Designing a minibinder against a PKD domain-containing protein from Kribbella

The target was a PKD domain-containing protein from Kribbella, represented by this sequence: MAQYRNVLFPKLGVKVQPVGRTLVNLDTIVYTDESKVSVNTVTLLGFPVVVEATPVSYTWHFGDGASVTTTTPGEAYPAKEITHKYMKRGNVKVTLTTNYAARYNVAGTGWQYVDGTVPIVGPATALLVREAVPVLVDPQR

The starting minibinder had this sequence: MKEEYEILIDKYKNFILENGFDDDVEEIVLAIEQKGDLTIVKYEYKKGNTTFYVAEVEDKDGLSYDVVAETKEELEEI

This is the structural model for those sequences.
């Protein structure tokens, strides 16, 4: 059953730019390139059931206590569509909760729409937040 | 109005956002130094015609930060 849930409602990971590490006060980019409408057929109680899962919103958890919900999956550099500024150095884990709308069709009899959304938490992306400062040259030396 | 060092750090941040740290940028280690309890790794970050000189400073407790310069000479003063 858990394997079918993952197929019906895919767990989406987070892509981060810069990859692997970022800087304090940098517009760190997040996105997912795996988002799609998922259509699958399962057998329930002897009937073929077509299940369509559609991502309708995305809740980004930045690992520092902040989160934001968007209706788009974001986009890689140079778009800077969805960004976050970390203000403390350290290790964080970034996760995405994808909120799915679902509809199903039992044995071709017509579409039925599930009330509300199905929140699906994806795998974490590790990110090291570093601090960078400019060099200061003493003009008296 | 931005100070010269704020302009430098903004340039560096935009460079990193555009190019990343690892596979997309050439990282060349220039020196590894010990100043008291500080371990300092000095390196060059290069992509195309853009170069930054960076000293990664780490203390005895493992807390680290980067010091960014636009010239090798400025880096050597760290």
């Amino acid at each position: 059953m858990a394997q079918y849930r993952n197929v019906l409602f895919p767990k989406l990971g987070v892509k981060v730019q810069p990859v692997g590490r970022t800087l304090v006060n940098l517009d760190t980019i997040v996105y997912t390139d795996e988002s799609k409408v998922s259509v699958n057929t399962v057998t329930l109680l002897g009937f073929p059931v077509v299940v369509e899962a559609t991502p309708v919103s995305y809740t980004w958890h930045f690992g520092d206590g902040a989160s934001v919900t968007t209706t788009t999956p974001g986009e890689a550099y140079p778009a800077k569509e969805i960004t976050h500024k970390y203000m403390k150095r350290g290790n964080v884990k970034v996760t995405l909760t994808t909120n799915y709308a679902a509809r199903y069709n039992v044995a071709g009899t017509g579409w039925q729409y599930v009330d509300g959304t199905v929140p699906i938490v994806g795998p974490a992306t590790a990110l090291l937040v570093r601090e960078a400062v400019p060099v200061l040259v003493d003009p008296q030396r | 109005m931005k100070e010269e060092y704020e302009i430098l750090i903004d340039k560096y941040k935009n460079f990193i956002l555009e190019n990343g740290f690892d596979d997309d940028v050439e990282e060349i280690v220039l020196a590894i130094e010990q100043k008291g309890d500080l371990t300092i790794v000095k390196y060059e970050y290069k992509k195309g015609n853009t170069t930054f000189y960076v000293a990664e400073v780490e203390d005895k407790d493992g807390l680290s930060y980067d010091v960014v310069a636009e010239t090798k000479e400025e880096l050597e003063e760290i």

Every structure here, and every gain, loss or lack of change in binding, was computed rather than measured.

The first design changed Asp66→Ser in the binder's fourth strand, and predicted binding was reduced. Asp66 had formed a salt bridge with the target's Arg130 and touched Ala132, while its backbone hydrogen-bonded to Glu131 and Val133. The variant could not be placed reliably on the target. Serine is short and uncharged, so losing the attraction to Arg130 was a likely cause.

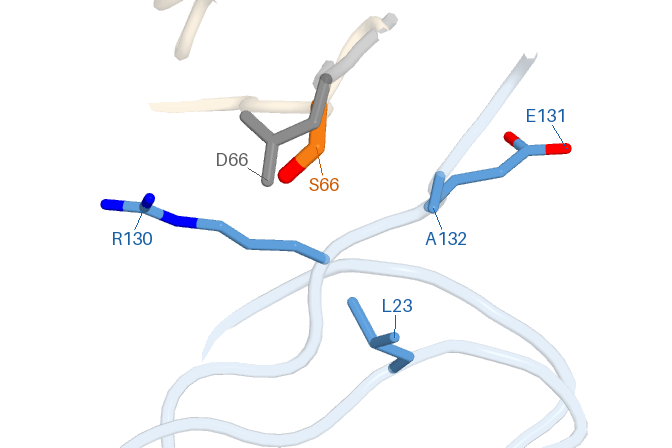
Asp66→Ser beside the target's Leu23, Arg130, Glu131 and Ala132, with the old side chain gray, the new one orange and target residues blue. In every panel, a dashed line is a polar contact in that particular model; some don't hold up in repeat predictions, and the text doesn't count them.

Val68→Asp, further along the same strand, had a strongly negative predicted effect. The backbone of Val68 had paired with the target's Val133 and Val135, and the model found no dependable binding position for the variant. Valine favors strands, whereas aspartate suits them poorly and is costly to bury, so the change may have disturbed this pairing.

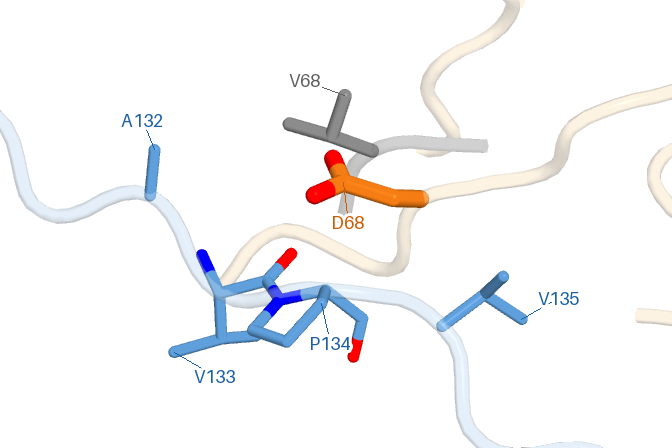
Val68→Asp laid onto the earlier design's pose, near the target's Ala132, Val133, Pro134 and Val135.

With Glu18→Asp/Leu63→Gly, predicted affinity was lower. Glu18, in the binder's first helix, had rested against the target's Tyr77, and Leu63, in the fourth strand, had only grazed Arg89. The new complex was too uncertain to interpret. Aspartate has less reach than glutamate and glycine can loosen a strand, so either change could have been responsible.

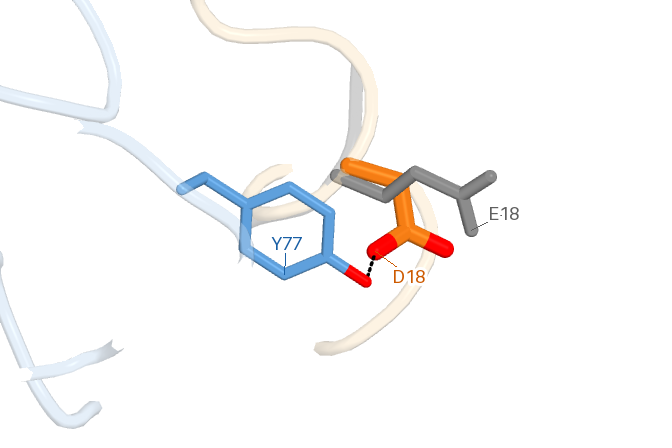
Glu18→Asp beside the target's Tyr77.

Glu27→Lys/Ser64→Asn left predicted binding essentially unchanged. In the first strand, Lys27 put a positive charge near the target's Arg21, which Glu27 had scarcely contacted. In the fourth, Asn64 kept serine's hydrogen bond to the target's Arg130 and lay against that residue, but lost the backbone hydrogen bond to Arg89. Elsewhere, the binder's Glu56 gained a salt bridge with Arg21, and its Glu74 left the target's Val137. Gains and losses may have cancelled, and neither change was kept.

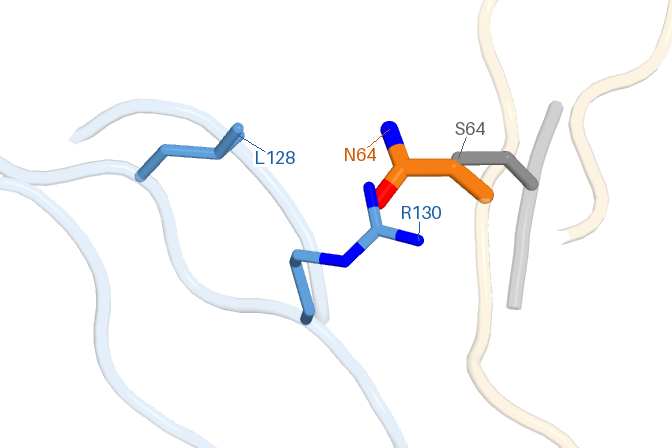
Ser64→Asn near the target's Leu128 and Arg130.

Predicted binding was reduced by Leu17→Met in the first helix. Leucine had nestled against the target's Ile29, Tyr77 and Lys80. Methionine kept Ile29 and Tyr77 and reached Leu26, but lost Lys80, while the binder's neighboring Ile16 came away from the target's Leu23. Both side chains are hydrophobic, which suggested that leucine's compact, branched shape mattered here.

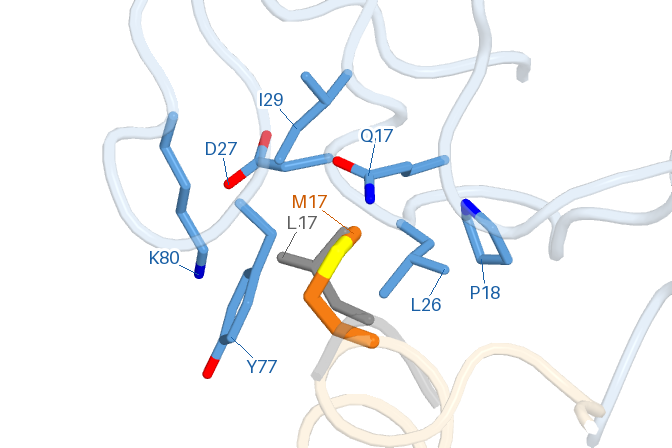
Leu17→Met among target residues including Leu26, Ile29, Tyr77 and Lys80.

The predicted effect of Tyr5→Ile/Ser64→Asp was negative. Near the start of the first helix, Tyr5 had covered the target's Pro134 and Leu136, whereas the smaller isoleucine reached only Pro134. Asp64 replaced serine's hydrogen bonds with a salt bridge to the target's Arg130, and the binder's Glu56 gained one to Arg21. However, the binder's Leu8 and Phe21 lost touch with the target's Pro134 and Leu23, respectively. The lost hydrophobic contact may have outweighed the new charge pairs, though the changes were not tested separately.

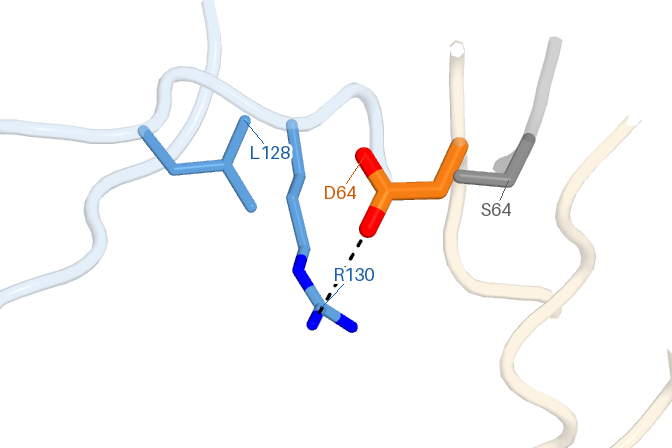
Ser64→Asp near the target's Leu128 and Arg130.

Tyr5→Met/Leu17→Trp gave much lower predicted affinity. Both changes lay in the first helix, and no trustworthy complex emerged. Methionine lacks the ring that had spanned the target's Pro134 and Leu136, and tryptophan may have been too bulky for leucine's place among Ile29, Tyr77 and Lys80. Their separate effects remained unknown.

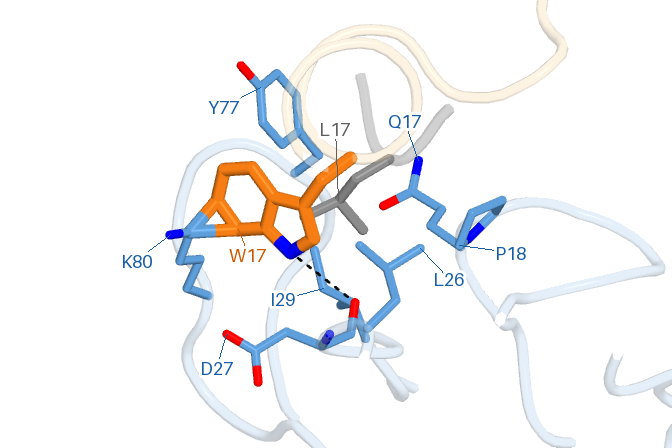
Leu17→Trp among target residues including Leu26, Ile29, Tyr77 and Lys80.

After Ile9→Leu, also in the first helix, predicted binding was about the same. Isoleucine had sat against the target's Ala132, Val133 and Pro134, and leucine retained Ala132 and Pro134. This patch seemed to tolerate a different hydrophobic shape of equal size. The starting sequence remained the best design so far.

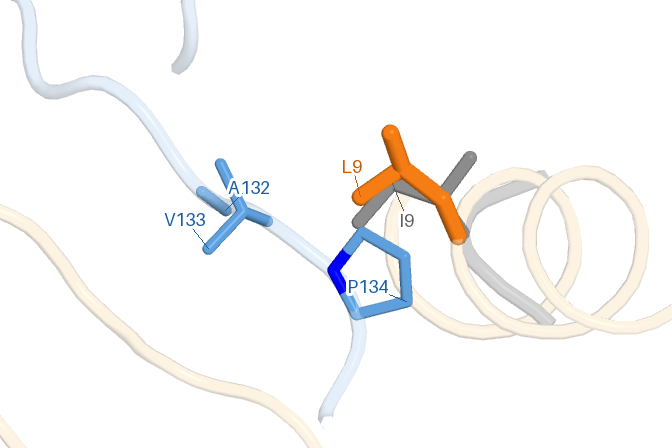
Ile9→Leu against the target's Ala132, Val133 and Pro134.

Lys13→Arg, one helical turn further on, improved predicted binding. Lysine had touched the target's Leu26 and hydrogen-bonded to the backbone of Val24. Arginine gave up that bond but lay along both Asn25 and Leu26. The binder's Ile16 also reached Leu26, although its Glu74 lost contact with the target's Val137. Since the charge stayed the same, the gain plausibly came from arginine's longer, flat-ended side chain fitting this target loop more closely. This became the best design so far.

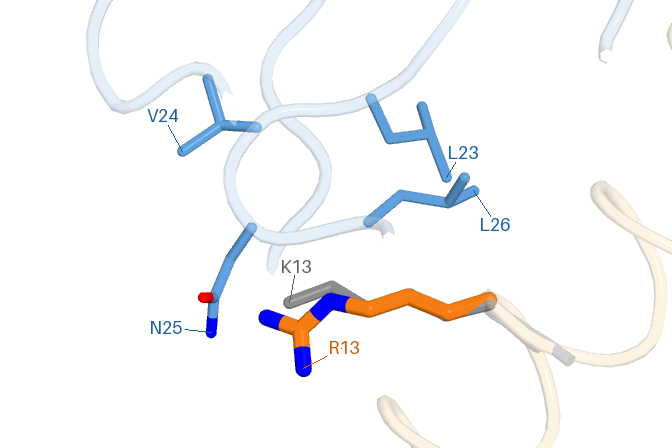
Lys13→Arg beside the target's Leu23, Val24, Asn25 and Leu26.

On that background, Ile16→Gln/Asp66→Thr sharply reduced predicted binding, leaving the binder's placement uncertain. Ile16, in the first helix, had occupied a hydrophobic patch formed by the target's Pro18, Leu23 and Leu26, an unlikely home for a polar amide. Threonine at binder position 66, like serine earlier, could not reproduce the salt bridge with the target's Arg130. Either change, or both, could have caused the drop.

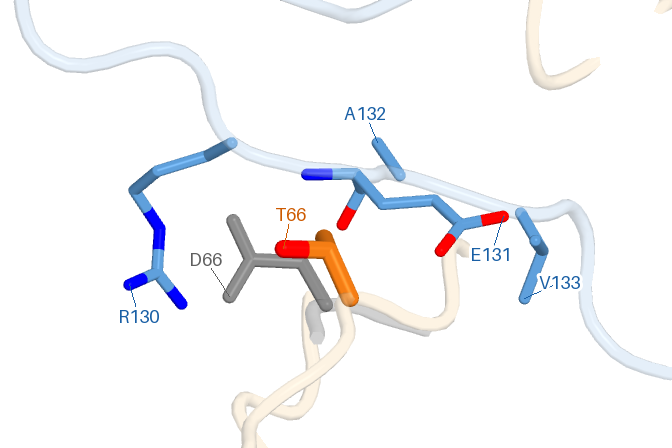
Asp66→Thr laid onto the earlier design's pose, near the target's Arg130, Glu131, Ala132 and Val133.

Arg13→Lys/Leu63→Ala had a negative predicted effect against the best design so far. The restored lysine touched the target's Leu26 but not Asn25, and the binder's Ile16 and Leu17 both withdrew from Leu26. In the fourth strand, alanine only brushed the target's Arg89, on which Leu63 had rested in the Arg13 design. The result agreed with the earlier preference for arginine, though Ala63 may have contributed. Arg13 stayed.

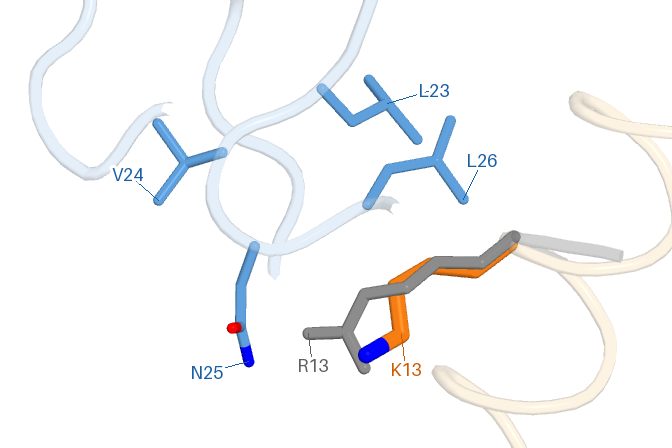
Arg13→Lys beside the target's Leu23, Val24, Asn25 and Leu26.

Predicted affinity was higher with Phe21→Trp/Asp66→Tyr. In the loop after the first helix, the binder's Phe21 had touched the target's Arg21, Thr22 and Leu23. Tryptophan kept Arg21 and Leu23 and added a hydrogen bond to the backbone of Arg21, something its ring NH allows and phenylalanine's ring cannot offer.

Tyr66 gave up aspartate's salt bridge but preserved the backbone pairing with the target's Glu131 and Val133. It hydrogen-bonded to Arg21 and Arg130 and lay against Leu23, Arg130 and Ala132, so its ring and hydroxyl appeared to suit a site that was part hydrophobic and part polar. The binder's Leu8 and Leu63 lost their contacts with the target's Pro134 and Arg89, respectively. The credit could not be divided between the changes, and both were carried forward.

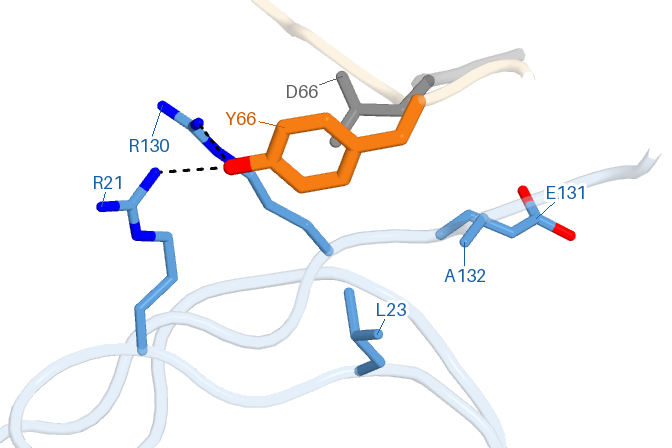
Asp66→Tyr among the target's Arg21, Leu23, Arg130, Glu131 and Ala132.

Glu70→Leu, in the loop after the fourth strand, had a positive predicted effect. Neither side chain made lasting contact with the target, and the binder's adjacent Ala69 lost its contact with the target's Val135. The contacts therefore did not explain the gain. With Leu70 included, this became the best design so far.

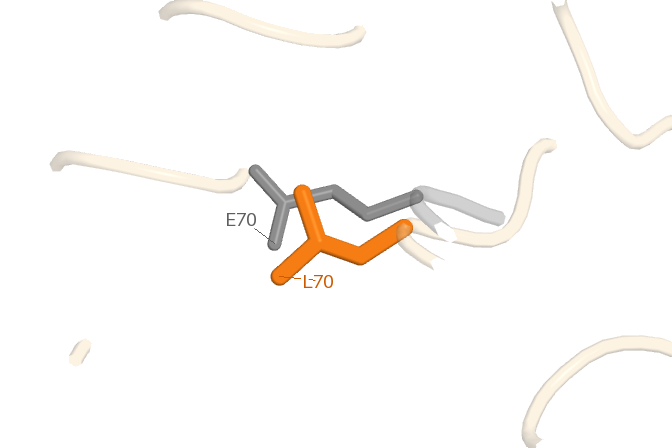
Glu70→Leu, with no target residue close enough to be drawn.

With Ile9→Asp in the first helix, predicted binding was greatly reduced, and the model could not settle on a complex. Isoleucine had covered the target's Ala132, Val133 and Pro134, nonpolar residues that offer no countercharge to a buried carboxylate. Taken with the tolerance of leucine, this suggested that hydrophobic character mattered more here than exact shape.

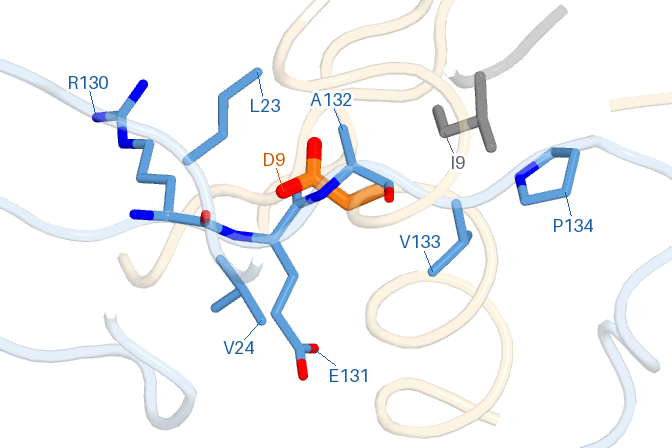
Ile9→Asp laid onto the earlier design's pose, near target residues including Ala132, Val133 and Pro134.

Tyr66→Ser made predicted affinity much lower. Serine maintained the strand's backbone hydrogen bonds to the target's Glu131 and Val133 and still touched Ala132. It lost tyrosine's hydrogen bonds to Arg21 and Arg130, along with the ring's contacts with Leu23 and Arg130. This single change pointed to a major contribution from the tyrosine side chain, beyond the backbone pairing. Tyr66 was retained.

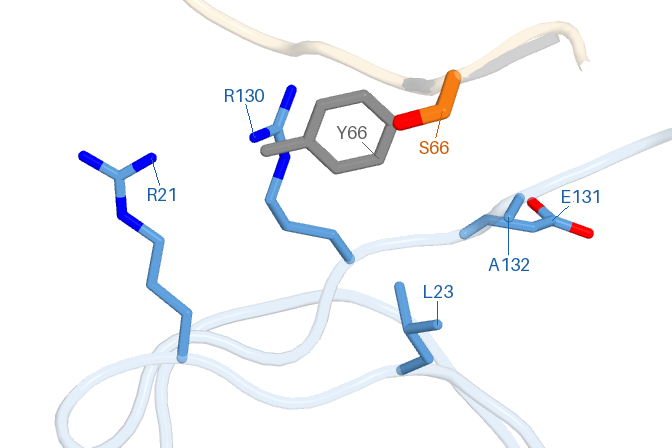
Tyr66→Ser among the target's Arg21, Leu23, Arg130, Glu131 and Ala132.

Glu18→Gln in the first helix left predicted binding effectively unchanged. Glutamine leaned on the target's Tyr77 as glutamate had, suggesting that this contact did not need a negative charge. The change was not kept.

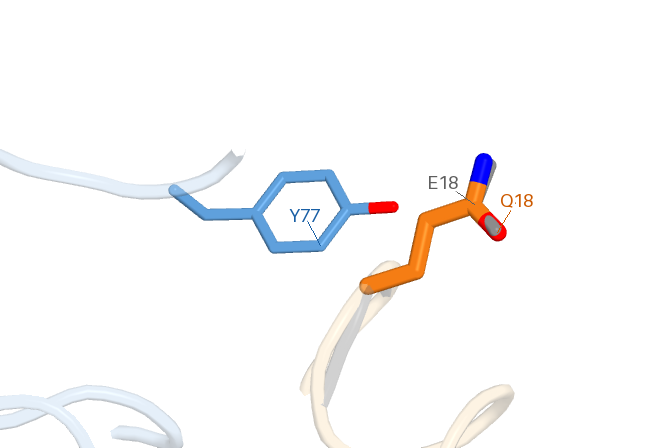
Glu18→Gln beside the target's Tyr77.

The best design overall carried Lys13→Arg/Phe21→Trp/Asp66→Tyr/Glu70→Leu. Its predicted binding was greatly improved over the start, and its interface was modelled with confidence.

Its sequence was: MKEEYEILIDKYRNFILENGWDDDVEEIVLAIEQKGDLTIVKYEYKKGNTTFYVAEVEDKDGLSYYVVALTKEELEEI

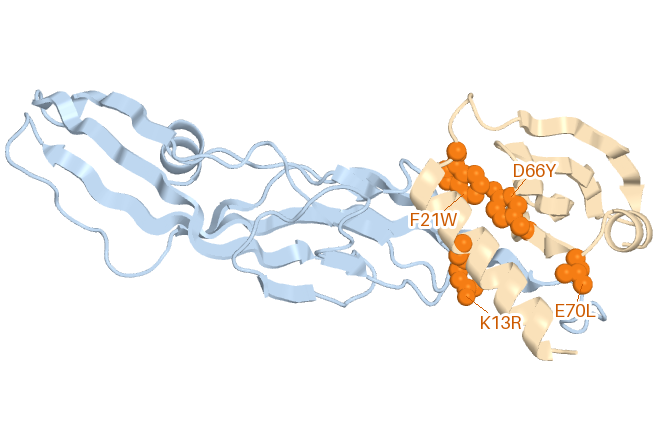
The whole final complex, with the target pale blue, the binder pale orange and the side chains that differ from the start as orange spheres.

The predictions favored a binder that paired its fourth strand with the target's Glu131, Val133 and Val135 through the backbones of positions 66 and 68, with valine preferred to aspartate at 68. Position 66 did best with a tyrosine reaching the target's Arg21, Leu23 and Arg130, accompanied by the binder's Trp21. Along the first helix, they favored isoleucine or leucine at 9 over the target's Ala132 and Pro134, arginine at 13 beside Asn25 and Leu26, and leucine at 17 against Ile29 and Tyr77. The binder's Tyr5 and Ile16 also covered hydrophobic target surface, but were only changed in combination. Binder position 18 accepted glutamate or glutamine, and leucine was favored at 70 for no evident reason. The changes the predictions most clearly argued against were aspartate at 9 or 68, serine at 66 and methionine at 17.